The target is an ABC transporter ATP-binding protein from Microbacteriaceae.

Target sequence: MTDGGTHRMILEVQGLGKTMGAVGVLRDVSFTINAGEVVGLVGPNGAGKTTLMRTLAGLYEPSHGSALVLGHAIGTTGARRALSLMPEEPDLYPGLSVVEHVRLIERLSGSPRIESLGPSLLERYGLSDKQDLLPHQLSQGMRRKLALVLALLKGAGLLLLDEPFNGLDAVSVRELRNEVRRLAEEGCGVLLSMHGLTELERIADRAVILHAGRIAHIARLGRDDLEGQPPLEDVYLRVVGALRDDDD

Starting minibinder sequence: MSEKEKESAEYVANLIINFIKRVKKSDGDEEALEKVLYFLNKTVVGQPELLKFLKYIGENEDNEEIKRLVKLLEEYKGADKEERIKLVKEYLKE

Every structure and binding effect described here is predicted by computation, not measured.

## Step 1: binder position 19

In the model, changing phenylalanine 19 to isoleucine appears to impair binding to the target. Phe19, in the binder's first helix, rests against Gly95 and Leu96 in a target loop. The isoleucine variant cannot be placed on the target with confidence, so its contacts are unknown. Glycine leaves the backbone exposed, and a flat ring may cover that surface better than a shorter, branched side chain. The starting design remains the current lead.

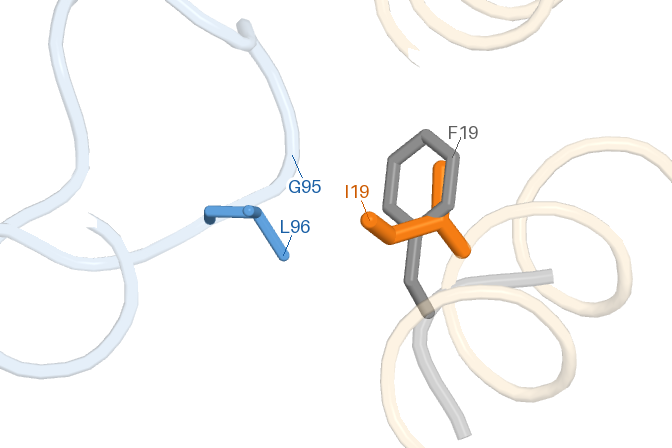
Phenylalanine 19 to isoleucine near target Gly95 and Leu96, with the variant laid onto the earlier design's pose and the old side chain in gray, the new one in orange and target residues in blue. Throughout, dashed lines are the polar contacts of just the one model drawn; a bond that most other predictions lack is treated as absent in the text.

## Step 2: binder position 43

Changing threonine 43 to isoleucine is expected to leave binding about as it is. Thr43, in the binder's second helix, only grazes target Tyr93, whereas isoleucine packs against it. The added nonpolar contact brings no clear benefit, and the current lead keeps threonine.

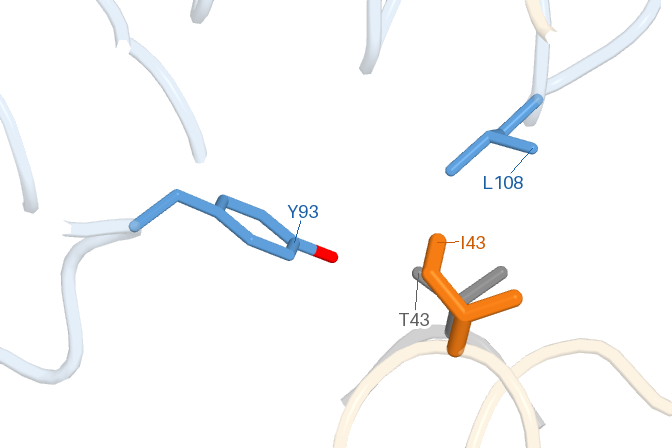
Threonine 43 to isoleucine, with target Tyr93 and Leu108.

## Step 3: binder position 39

Changing phenylalanine 39 to tryptophan is a predicted loss for binding. From the second helix, Phe39 meets a hydrophobic patch formed by the target's loop residues Tyr93 and Leu96 and its helical Leu104. No reliable binding arrangement emerges with tryptophan. The patch plausibly suits the dimensions of a phenyl ring, leaving too little room for the larger indole. Phe39 stays.

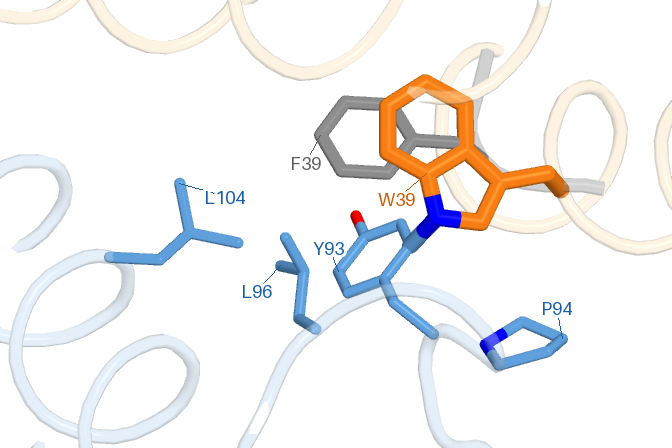
Phenylalanine 39 to tryptophan, with target Tyr93, Pro94, Leu96 and Leu104.

## Step 4: binder position 42

Changing lysine 42 to leucine appears, by computation, to impair binding. Lys42, in the second helix, forms a salt bridge with target Asp91, hydrogen-bonds to its backbone, and packs against both that residue and target Tyr93. The leucine variant's position on the target is uncertain. Leucine offers neither a charge nor a side-chain hydrogen-bond donor, which probably makes it a poor partner for this acidic part of the loop. The change is dropped.

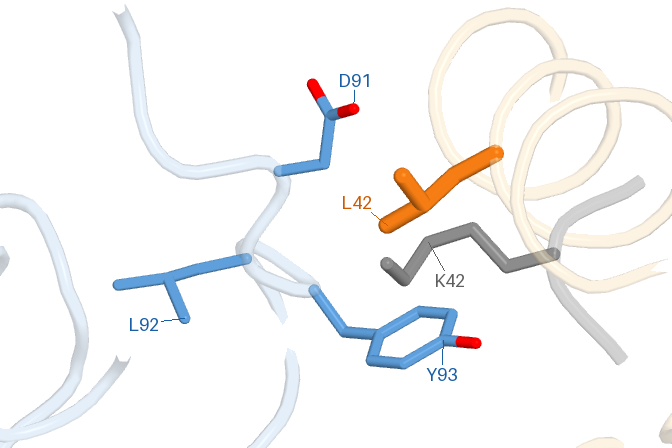
Lysine 42 to leucine, with target Asp91, Leu92 and Tyr93.

## Step 5: binder position 12

Changing valine 12 to isoleucine is expected to improve binding. Val12, in the first helix, packs against target Arg107. Isoleucine keeps that contact and also reaches Leu104 and Leu108 on the same target helix. It retains valine's branching while adding one carbon, which likely lets it bury more of the leucines' nonpolar surface. The Ile12 variant becomes the current lead.

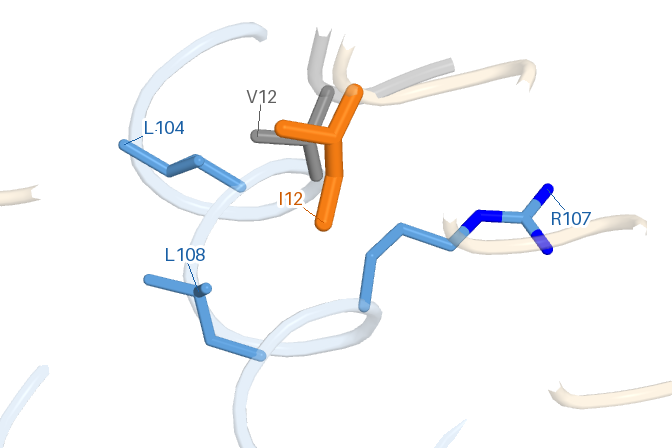
Valine 12 to isoleucine, with target Leu104, Arg107 and Leu108.

## Step 6: binder position 43

Changing threonine 43 to tryptophan is a large predicted loss for binding. In the current lead, unlike the starting design, Thr43 hydrogen-bonds to target Tyr93. With tryptophan, the model finds no trustworthy placement for the binder. Removing the hydroxyl and inserting a bulky ring system could both contribute, and this variant does not separate the two effects. Thr43 is retained.

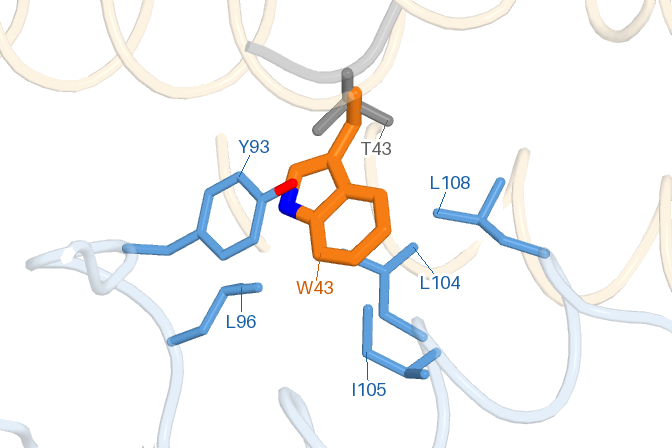
Threonine 43 to tryptophan, laid onto the earlier design's pose, with target Tyr93, Leu96, Leu104, Ile105 and Leu108.

## Step 7: binder position 22

Changing arginine 22 to lysine appears to severely impair modelled binding. Arg22, in the first helix, links two parts of the target through a hydrogen bond to the Gly95 backbone and a salt bridge with helical Glu100. The lysine variant yields no dependable complex, despite keeping the positive charge. Arginine's longer reach and broad guanidinium group may be needed to engage both partners at once. The current lead is unchanged.

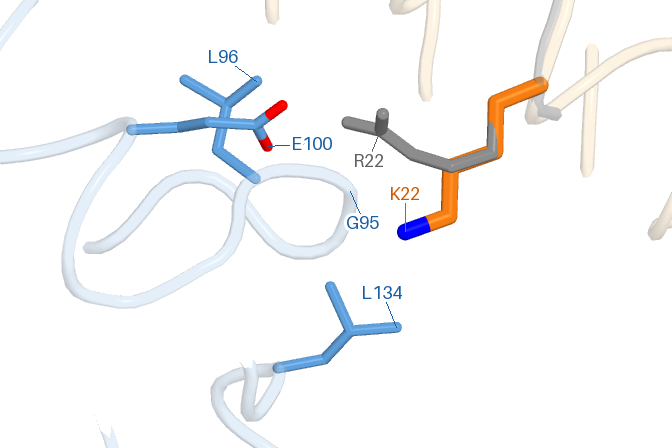
Arginine 22 to lysine, laid onto the earlier design's pose, with target Gly95, Leu96, Glu100 and Leu134.

## Step 8: binder position 15

Changing leucine 15 to phenylalanine is expected to strengthen binding. In the current lead, Leu15 of the first helix packs against target Leu96. Phenylalanine extends this contact to target Glu100 and Leu104, suggesting that the ring fills space between the target's loop and helix.

Contacts also shift elsewhere. Binder Lys35 now meets target Gly95, while binder Ser8, Tyr11 and Ile12 lose their packing against target Arg107, Arg103 and Leu104, respectively. The fuller packing at position 15 seems to outweigh these losses. The variant with Ile12 and Phe15 becomes the current lead.

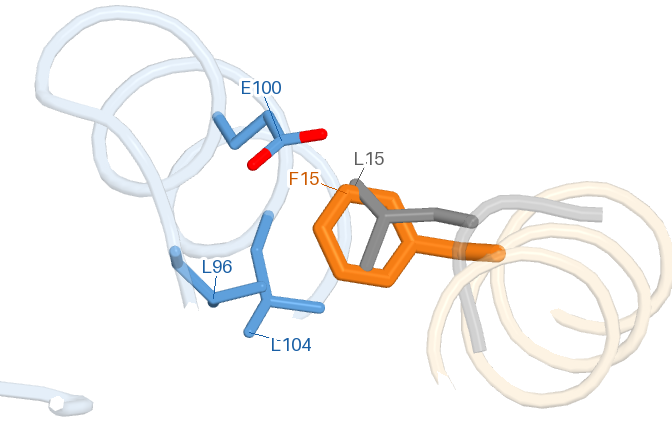
Leucine 15 to phenylalanine, with target Leu96, Glu100 and Leu104.

## Step 9: binder position 43

Changing threonine 43 to valine is a major loss for predicted binding. Thr43 now both hydrogen-bonds to target Tyr93 and packs against target Leu108. Valine still touches Tyr93 but makes neither of those interactions. Because the two side chains are nearly the same size, the missing hydroxyl is the likeliest cause. This reading also fits the neutral result for isoleucine, which was tried in a design where Thr43 had no such hydrogen bond to lose. Threonine stays.

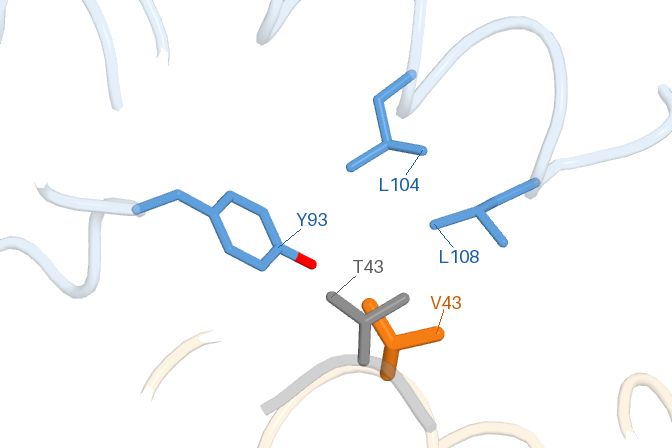
Threonine 43 to valine, with target Tyr93, Leu104 and Leu108.

## Step 10: binder position 39

In the prediction, changing phenylalanine 39 to serine appears to impair binding greatly. Phe39 still lies against target Tyr93, Leu96 and Leu104, and the serine variant cannot be positioned reliably. A small polar side chain would leave this hydrophobic patch largely uncovered. Together with the tryptophan result, this suggests that the site needs nonpolar bulk of a particular size. The change is not kept.

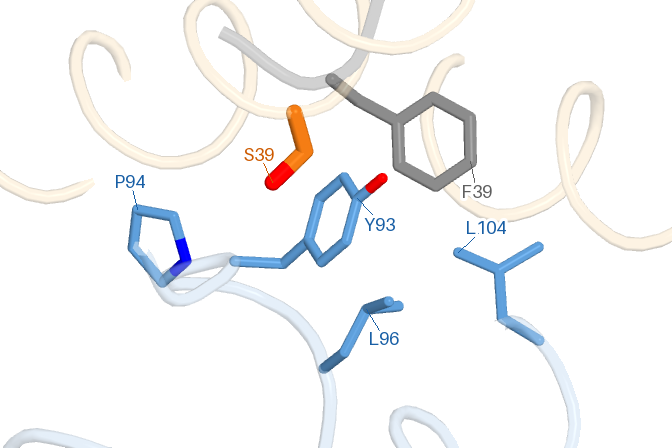
Phenylalanine 39 to serine, laid onto the earlier design's pose, with target Tyr93, Pro94, Leu96 and Leu104.

## Step 11: binder position 38

Changing tyrosine 38 to arginine is expected to weaken binding. Tyr38, in the second helix, hydrogen-bonds to target Asp91 and the backbone of target Leu92, and packs along the loop from Leu92 to Pro94. Arginine keeps only the Pro94 contact and forms no salt bridge with Asp91. Tyrosine's rigid ring probably serves both to cover the loop and to hold its hydroxyl in place, which a flexible charged chain does not reproduce. Tyr38 remains.

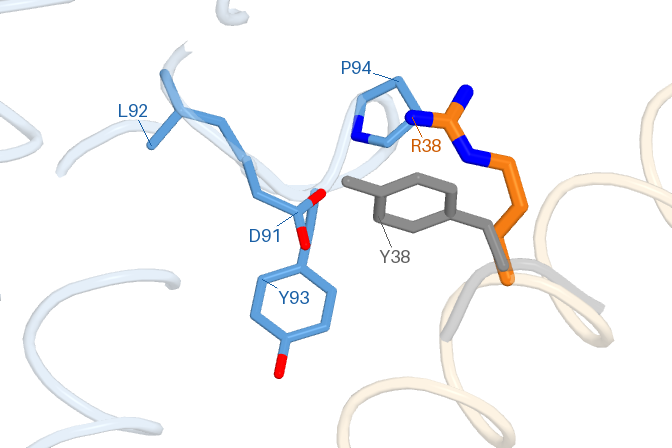
Tyrosine 38 to arginine, with target Asp91, Leu92, Tyr93 and Pro94.

## Step 12: binder position 8

Changing serine 8 to aspartate is a predicted gain for binding. Ser8, in the first helix, makes only marginal contact with target Arg107 in the current lead. Aspartate packs against that arginine and forms a salt bridge with it. The benefit likely comes from supplying a complementary charge to a side chain whose nonpolar stem can already rest on binder Tyr11 and Ile12. The variant with Asp8, Ile12 and Phe15 becomes the current lead.

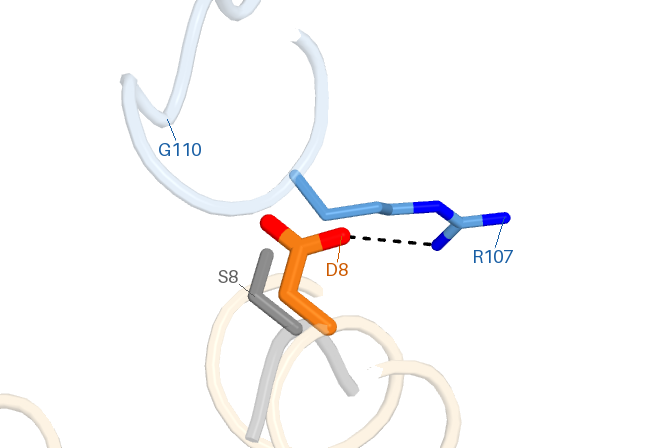
Serine 8 to aspartate, with target Arg107 and Gly110.

## Step 13: binder position 4

Changing lysine 4 to glutamine appears to have little effect on predicted binding. Lys4, near the start of the first helix, brushes the target loop of Gly110, Ser111 and Pro112. Glutamine hydrogen-bonds to the Ser111 backbone, and binder Tyr38 gains packing against target Leu92. These additions bring no clear advantage, possibly because a hydrogen bond at the edge of the interface competes with water. The current lead keeps Lys4.

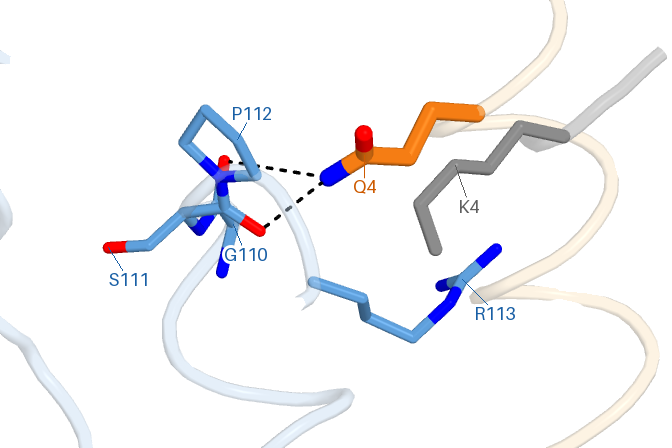
Lysine 4 to glutamine, with target Gly110, Ser111, Pro112 and Arg113.

## Step 14: binder position 19

Changing phenylalanine 19 to leucine is expected to weaken binding substantially. Phe19 continues to cover target Gly95 and Leu96, and leucine, like isoleucine earlier, leaves the binder's placement unresolved. Both replacements are hydrophobic, so the flat shape and reach of the ring seem to matter beyond hydrophobicity alone. Phe19 is retained.

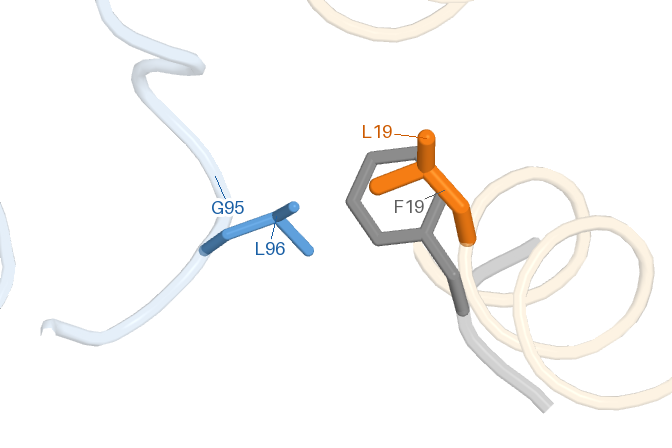
Phenylalanine 19 to leucine, laid onto the earlier design's pose, with target Gly95 and Leu96.

## Step 15: binder position 11

Changing tyrosine 11 to tryptophan is roughly binding-neutral in the model. Tyr11, in the first helix, packs against target Arg107, and tryptophan additionally reaches target Arg103 and Leu104. Either ring can lie against an arginine, but the contacts do not explain why the wider coverage brings no gain. The current lead keeps tyrosine.

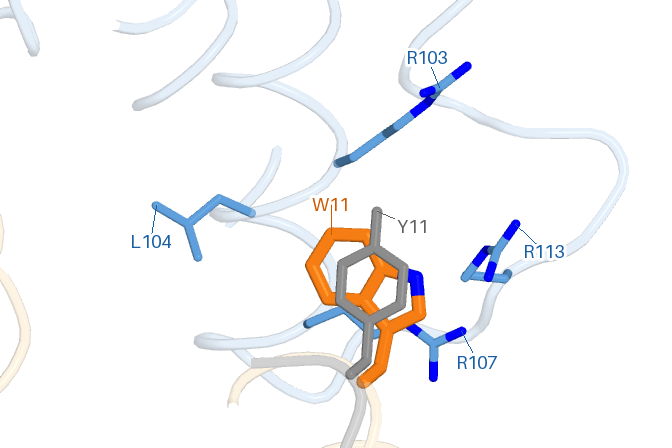
Tyrosine 11 to tryptophan, with target Arg103, Leu104, Arg107 and Arg113.

## Final design

The best design overall carries three changes: serine 8 to aspartate, valine 12 to isoleucine and leucine 15 to phenylalanine. It is predicted to bind far better than the starting design, and its interface is modelled with confidence.

Final sequence: MSEKEKEDAEYIANFIINFIKRVKKSDGDEEALEKVLYFLNKTVVGQPELLKFLKYIGENEDNEEIKRLVKLLEEYKGADKEERIKLVKEYLKE

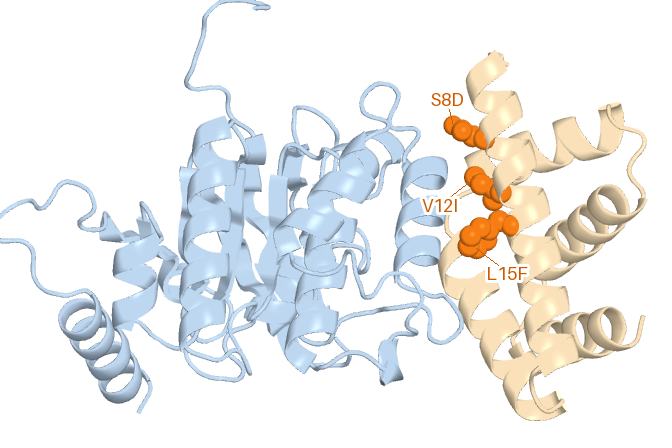
The whole final complex, with the target in pale blue, the binder in pale orange and the side chains that differ from the start as orange spheres.

## What the target wants from a binder

The predictions favor closely fitted nonpolar side chains over the target's Tyr93, Gly95, Leu96, Leu104 and Leu108. On the binder, this means phenylalanine at positions 15, 19 and 39 and isoleucine at 12, with either tyrosine or tryptophan at 11 against target Arg107.

Around this core, they favor specific polar partners. Binder Asp8 pairs with target Arg107, and binder Arg22 spans target Glu100 and the Gly95 backbone. Binder Tyr38 and Lys42 hold the target loop at Asp91, while the hydroxyl of binder Thr43 bonds to target Tyr93.

The predictions argue against trading the ring at binder position 19 for an aliphatic chain, enlarging or sharply shrinking position 39, and removing the hydroxyl at 43 once it is hydrogen-bonded. They also disfavor lysine at 22, arginine at 38 and leucine at 42. Similar size or charge does not make a substitution safe, and added contacts, as at positions 4 and 11, do not by themselves improve predicted binding.